Q: On one helix of this target, an isoleucine sits beside a pair of aspartates, a greasy spot amid negative charge. What is the protein?

A: It is a PF07374 family protein from Peptoniphilus, possibly just one domain, and its partner here is a 69-residue minibinder. All structures and binding effects described are computed, not measured.

Q: The target sequence is: MSRLTPKQYLSQIRHLDSEINSNLLLIEDLKSRALKLGGFNTGDKVQNSKSNNFTNWIDKSVDLEKKIDRQIDKLVDLKDKINREINKMSNPLHRLILINHYILDRSLIEISSTYTYDYSYIKHAHGHALQEFKRCNEEIFK

The starting binder is: SPNMNFKGMSEPEALIAPFMASKLIKYAARRNPEKAEEVRRKYEEGARNGITPEEVEALEEELFQIILS

In silico complex, binder last:
């Protein structure tokens, strides 16, 4: 139906970052649960049951670490690809905005403060930057 | 495994942060080995003296700026 907008396309980085952060939190939860089970079972004869449960949580942690490893590789590749697509644009302010906002995850207010621009000006320039990105990368948006 | 001193971080974050740093430093070194080494030394100093989550985030941003430069 509708094609991806430039904003939706560029937001892939943020979504992947969110997935990675969620998986980091899940590892924290898995490790916490394993620690509680280990502590509970330390002083009694249920070593086989404790060992099996601890092993299951460790296996899940290892699988999740492998997934996070692949996601980090994908994140680097995605940022690198999108950076190259941004650099096709001729307007240096448009490139600065898109790199800072989507690749470096800085808010538009943060960008305006960092580079001493009016926030309203940066908001409008962001909209124009998205239009230029689409024009320079039409193959993505067909 | 590499030991980094992570003040104010949860145990899972402390276990994953060296993994993230190692992978990003490898990518950054392809682009600019000298700058990547400067960031690696900051991680090592933080590991010895303690590093906050905010400091880790700043170092990761430095690495991505190198990777994309």

How do they meet?

A: The binder's first helix lies across that isoleucine, target Ile72, and reaches target Leu24. Its third helix covers the target's Lys79, Ile103 and Leu104. Each step mutates the binder and is compared with the best design so far.

Q: What comes of isoleucine 16 to methionine with tyrosine 27 to phenylalanine, both in the first helix?

A: Ile16 rests on target Leu24, while Tyr27 hydrogen-bonds to target Asp73 and touches Val76. Predicted affinity falls, and no reliable pose emerges. Phenylalanine lacks the hydroxyl for that bond, which may matter.

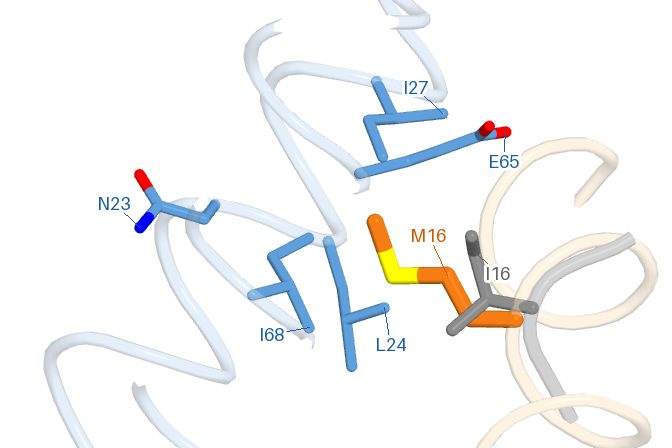
Isoleucine 16 to methionine near target Leu24 and Ile68, with the old side chain gray, the new one orange and target residues blue. Dashes in these pictures mark polar contacts in a single prediction; the discussion ignores those that don't recur across predictions.

Q: And tyrosine 27 to phenylalanine with phenylalanine 64 to threonine?

A: Phe64, in the third helix, leans on target Lys79. Computed binding goes down, leaving the placement uncertain. Besides the missing hydroxyl, threonine offers much less surface for packing.

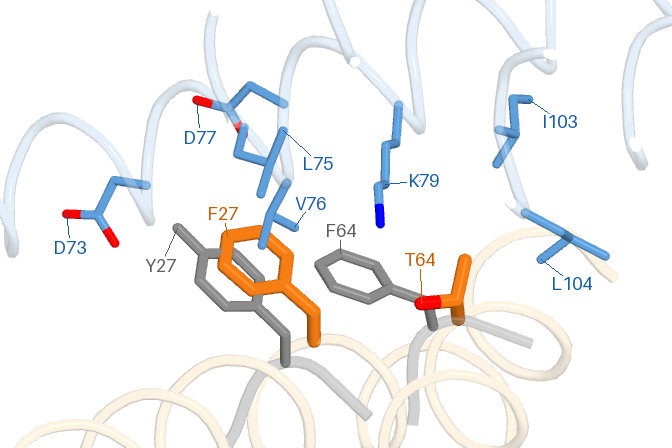
Tyrosine 27 to phenylalanine and phenylalanine 64 to threonine, near target Asp73, Val76 and Lys79.

Q: How about isoleucine 16 to leucine and tyrosine 27 to glutamate?

A: These again alter the contacts with target Leu24, Asp73 and Val76. Predicted affinity falls, with no dependable pose. Glutamate would plausibly repel Asp73.

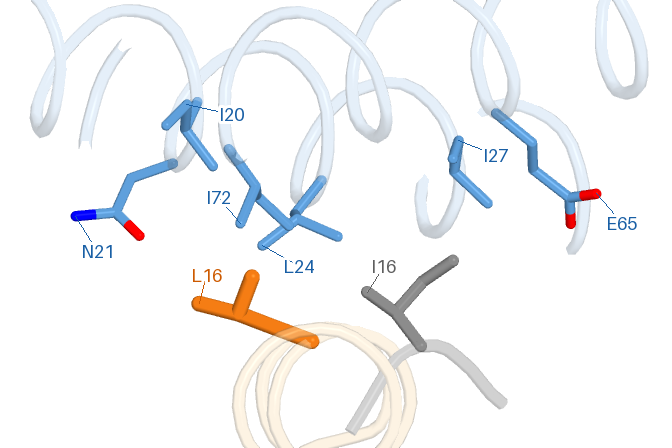
Isoleucine 16 to leucine, near target Ile20, Asn21 and Leu24.

Q: What if phenylalanine 19 to leucine accompanies tyrosine 27 to phenylalanine?

A: Phe19, in the first helix, covers target Ile72. Computed binding goes down and the docking is unresolved. Phe27 recurs in these losses, but never alone, so it is only a suspect.

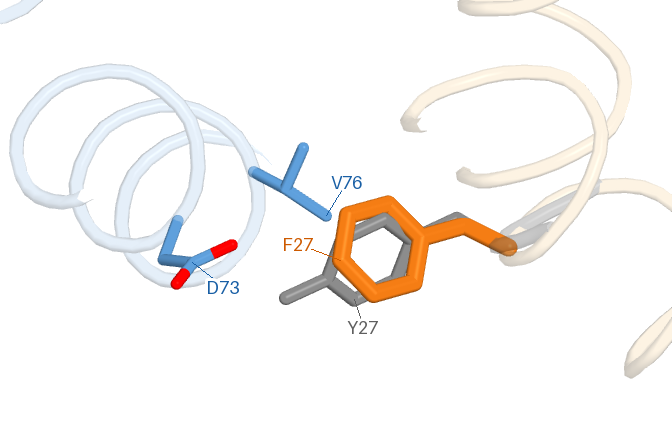
Tyrosine 27 to phenylalanine, beside target Asp73 and Val76.

Q: Take leucine 15 to lysine, phenylalanine 19 to methionine and leucine 24 to arginine.

A: In this helix, binder Leu15 has no lasting contact, Phe19 meets target Ile72, and binder Leu24 grazes target Val76. Predicted affinity falls. Without a trustworthy pose, the cause is unclear.

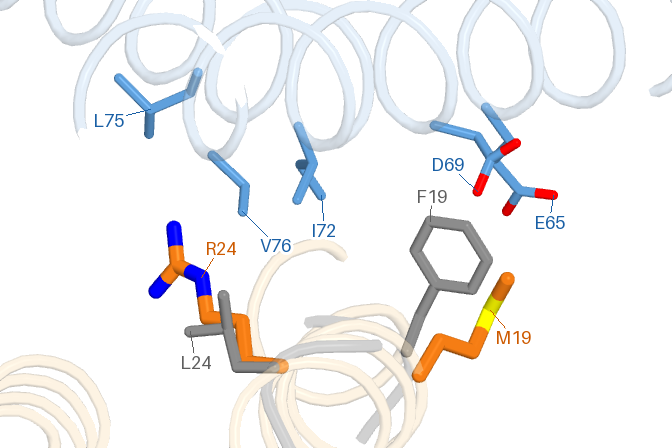
Phenylalanine 19 to methionine and leucine 24 to arginine, near target Ile72 and Val76.

Q: What about proline 12 to leucine with phenylalanine 64 to glutamate?

A: Pro12, early in the first helix, holds no steady contact; Phe64 lies against target Lys79. Down goes computed binding, with no settled pose. Glutamate could pair with lysine, but perhaps cannot replace the ring's packing.

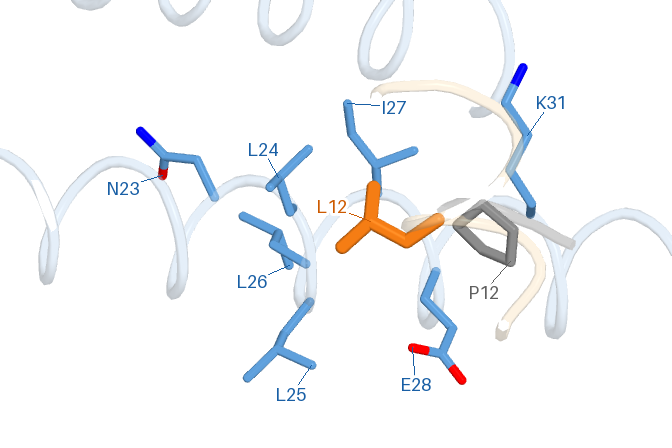
Proline 12 to leucine, near target Leu24, Leu25 and Glu28.

Q: And serine 10 to valine, glutamine 65 to arginine and leucine 68 to phenylalanine?

A: Ser10 sits in a loop without regular contacts. In the third helix, Gln65 brushes target Leu104, while Leu68 touches target Lys79, Asp80, Asn83 and Ile103, its backbone hydrogen-bonding to Asn83. Predicted affinity falls and the pose becomes doubtful. A ring may crowd position 68.

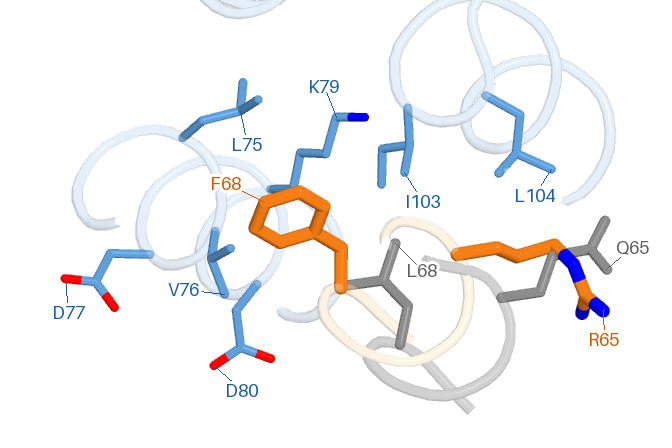
Leucine 68 to phenylalanine and glutamine 65 to arginine, near target Lys79, Asp80 and Leu104.

Q: Suppose leucine 68 to phenylalanine comes with leucine 24 to alanine.

A: Binder Leu24 only skims target Val76, whereas Leu68 has several partners. Computed binding goes down, again without a firm placement. Crowding remains possible, though alanine could also loosen the binder's fold.

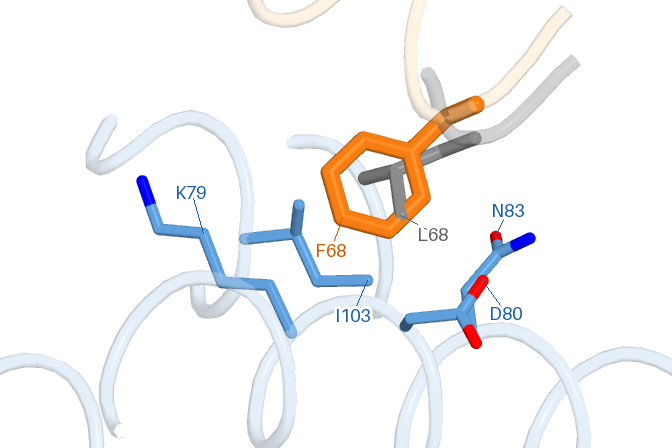
Leucine 68 to phenylalanine, among target Lys79, Asp80, Asn83 and Ile103.

Q: What do proline 12 to arginine, leucine 15 to tyrosine and leucine 68 to asparagine do?

A: Of the three, only Leu68 steadily touches the target, around Lys79 and Asn83. Predicted affinity falls. No credible pose forms, and the mutations' effects cannot be separated.

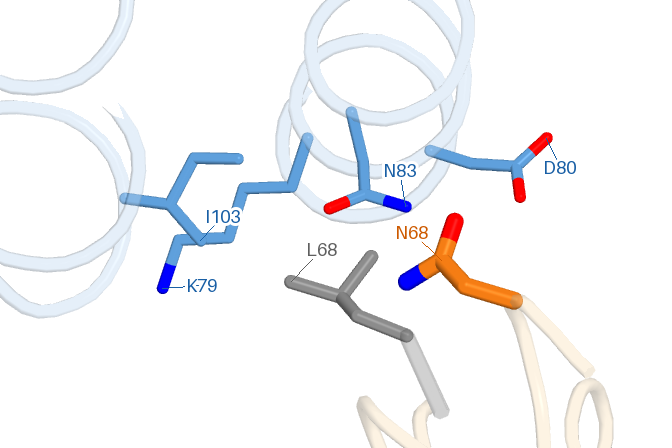
Leucine 68 to asparagine, near target Lys79, Asp80 and Asn83.

Q: Consider glutamate 11 to glutamine with lysine 23 to alanine.

A: Both are in the first helix. Glu11 has no stable partner, but Lys23 lies along target Ile72 and forms salt bridges with Asp69 and Asp73. Computed binding goes down, with no convincing pose. Losing those bridges is the likely reason.

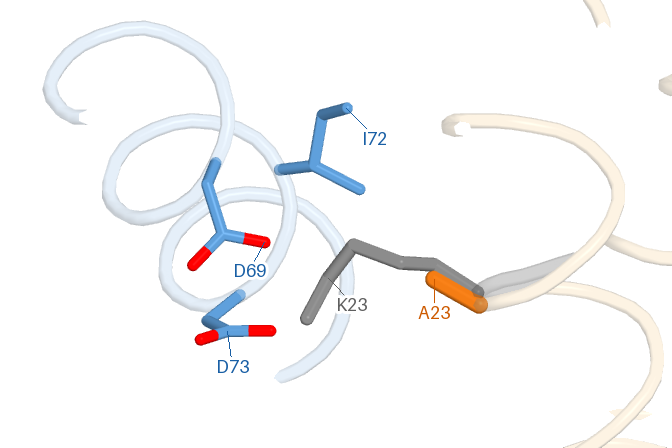
Lysine 23 to alanine, beside target Asp69, Ile72 and Asp73.

Q: And glutamate 11 to lysine, lysine 23 to histidine and tyrosine 27 to glycine?

A: Lys23 and Tyr27 both hold target Asp73. Predicted affinity falls, and the binder finds no clear position. Histidine is shorter than lysine and mostly neutral, and glycine has no side chain, so that hold probably disappears.

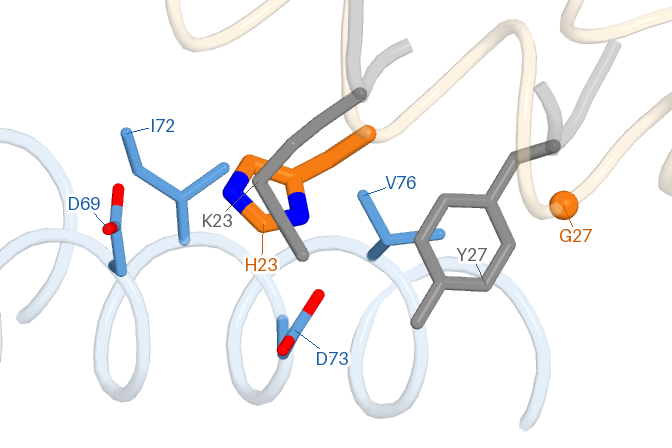
Lysine 23 to histidine and tyrosine 27 to glycine, near target Asp69, Asp73 and Val76.

Q: How do serine 10 to asparagine, glutamate 11 to asparagine and leucine 68 to tyrosine fare?

A: Only Leu68 has consistent contacts, including target Asp80 and Ile103. Computed binding goes down and the pose is unreliable, consistent with a ring being too bulky there.

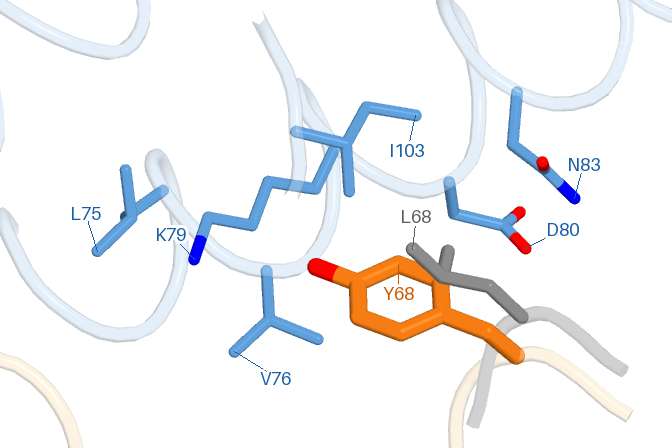
Leucine 68 to tyrosine, near target Lys79, Asp80 and Ile103.

Q: What about glutamate 11 to lysine with glutamine 65 to phenylalanine?

A: Glu11 lacks a partner, and Gln65 hardly reaches target Leu104. Predicted affinity is about unchanged. Lys11 forms a salt bridge with target Glu28 and Phe65 settles on Leu104, yet these contacts bring no evident gain. The starting binder remains the best design so far.

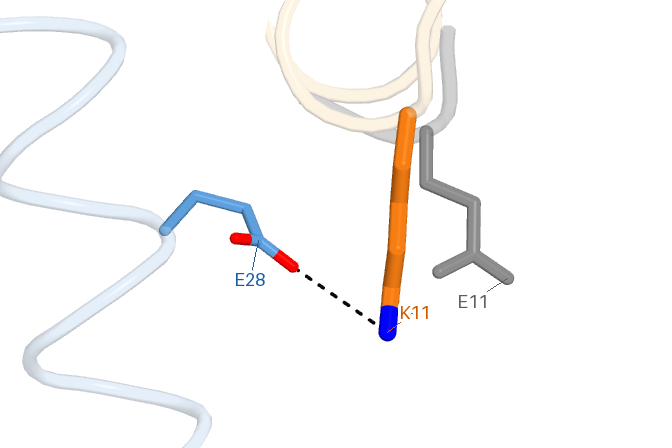
Glutamate 11 to lysine, beside target Glu28.

Q: And isoleucine 16 to arginine with tyrosine 27 to arginine?

A: Ile16 touches target Leu24; Tyr27 meets Asp73 and Val76. Predicted affinity rises, and both mutations carry forward. Arg16 keeps the Leu24 contact, adding a salt bridge to target Asp17 and a hydrogen bond to Asn21. Arg27 bridges target Asp73 and Asp77 while still touching Val76. Arginine probably suits both places because its stem packs while its charged tip reaches acids, though neither mutation is tested alone.

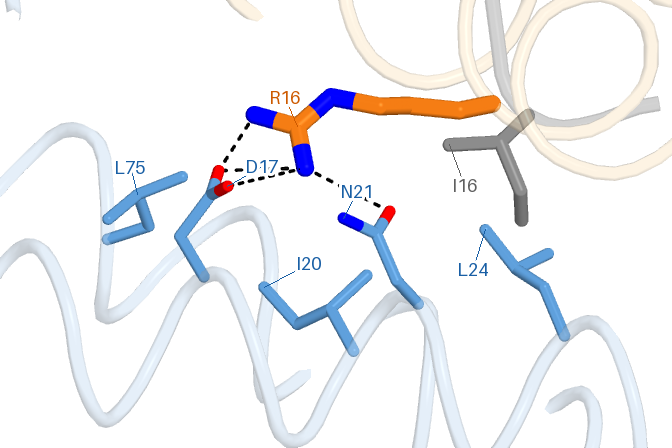
Isoleucine 16 to arginine, near target Asp17, Asn21 and Leu24.

Q: From there, what do proline 12 to serine and leucine 68 to asparagine do?

A: In this design, Pro12 touches target Leu25 and Leu68 touches Asn83. Computed binding goes up sharply, making this the best design so far. The binder shifts: Ser12 stays on Leu25, while Asn68 hydrogen-bonds to the backbone of target Val76 and packs against Val76 and Asp80. Binder Phe19 leaves target Ile72 for Leu24 and Ile68. The new bond may favor this pose, but Asn68 also appears in an earlier loss, so context seems to matter.

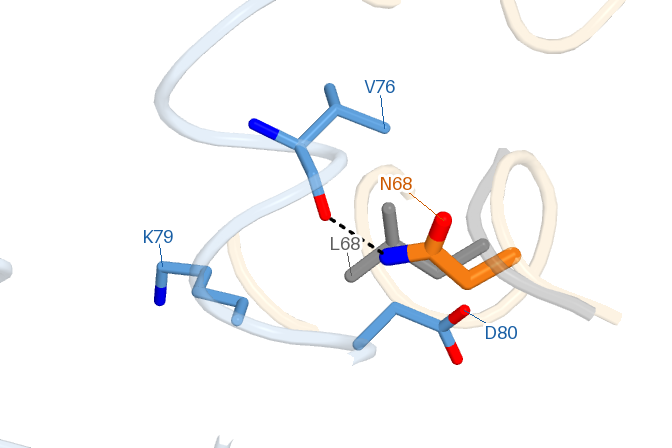
Leucine 68 to asparagine, near target Val76, Lys79 and Asp80.

Q: What happens with arginine 16 to asparagine, lysine 23 to aspartate and arginine 27 to isoleucine?

A: These form salt bridges with the target: Arg16 with Asp17, Lys23 now with Glu65 and Asp69, and Arg27 with Asp69 and Asp73. Predicted affinity falls steeply, no reliable pose survives, and the mutations are dropped. Removing three positive charges and adding a negative one likely sets the helix against this acidic face.

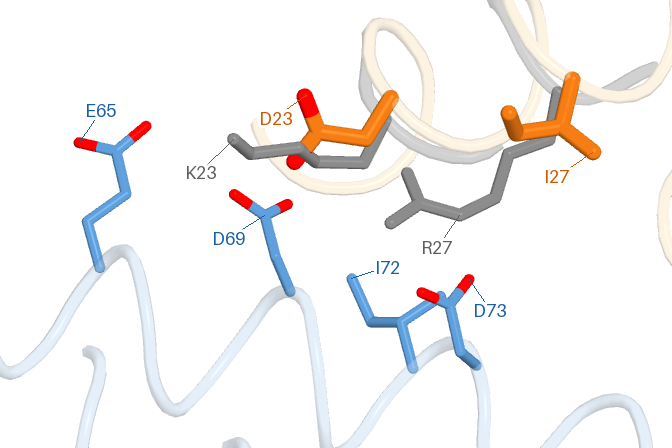
Lysine 23 to aspartate and arginine 27 to isoleucine, near target Glu65, Asp69 and Asp73.

Q: And serine 12 to asparagine, glutamate 57 to lysine and glutamate 61 to asparagine?

A: Ser12 rests on target Leu25. In the third helix, Glu57 pairs with target Arg106, while Glu61 pairs with Lys79 and touches Leu104. Computed binding goes up, and all three are kept. Asn12 stays on Leu25. Lys57 bridges to target Glu110 and hydrogen-bonds to the Asp105 backbone; Asn61 packs on Leu104 and bonds to its backbone. These bonds may outweigh the lost bridges, though no single mutation can be credited.

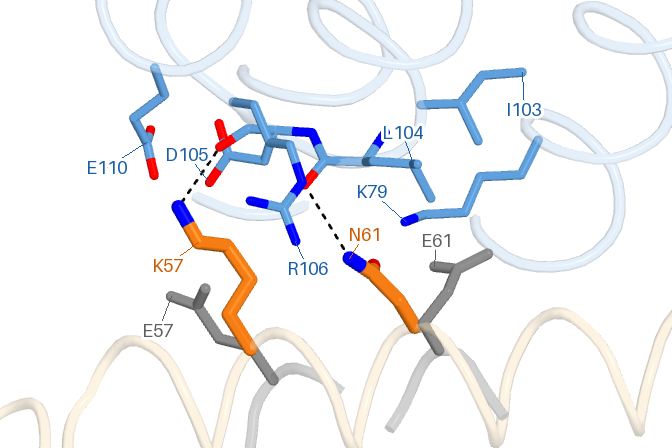
Glutamate 57 to lysine and glutamate 61 to asparagine, near target Leu104, Asp105 and Glu110.

Q: Which design is best overall?

A: That one, with predicted affinity far above the start and a confidently modelled interface: SPNMNFKGMSENEALRAPFMASKLIKRAARRNPEKAEEVRRKYEEGARNGITPEEVKALENELFQIINS

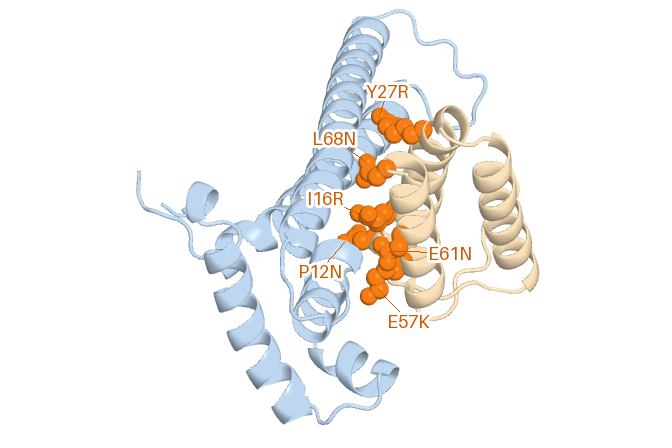
The final complex, with the target pale blue, the binder pale orange and side chains that differ from the start as orange spheres.

Q: What does this target want from a binder?

A: The predictions favor long, positive side chains at binder positions 16, 23 and 27, facing target Asp17, Glu65, Asp69 and Asp73, and a lysine at 57 for Glu110. They favor hydrophobic packing alongside: binder Leu15 and Phe19 on target Leu24, Met20 on Ile72, and Phe64 and Ile67 on Val76. Asparagines at binder positions 61 and 68 suit the target's backbone in the final pose.

Judging from combined mutations, the predictions disfavor acidic or short side chains at binder positions 23 and 27, replacing Phe64 with a polar residue, and aromatic rings at 68.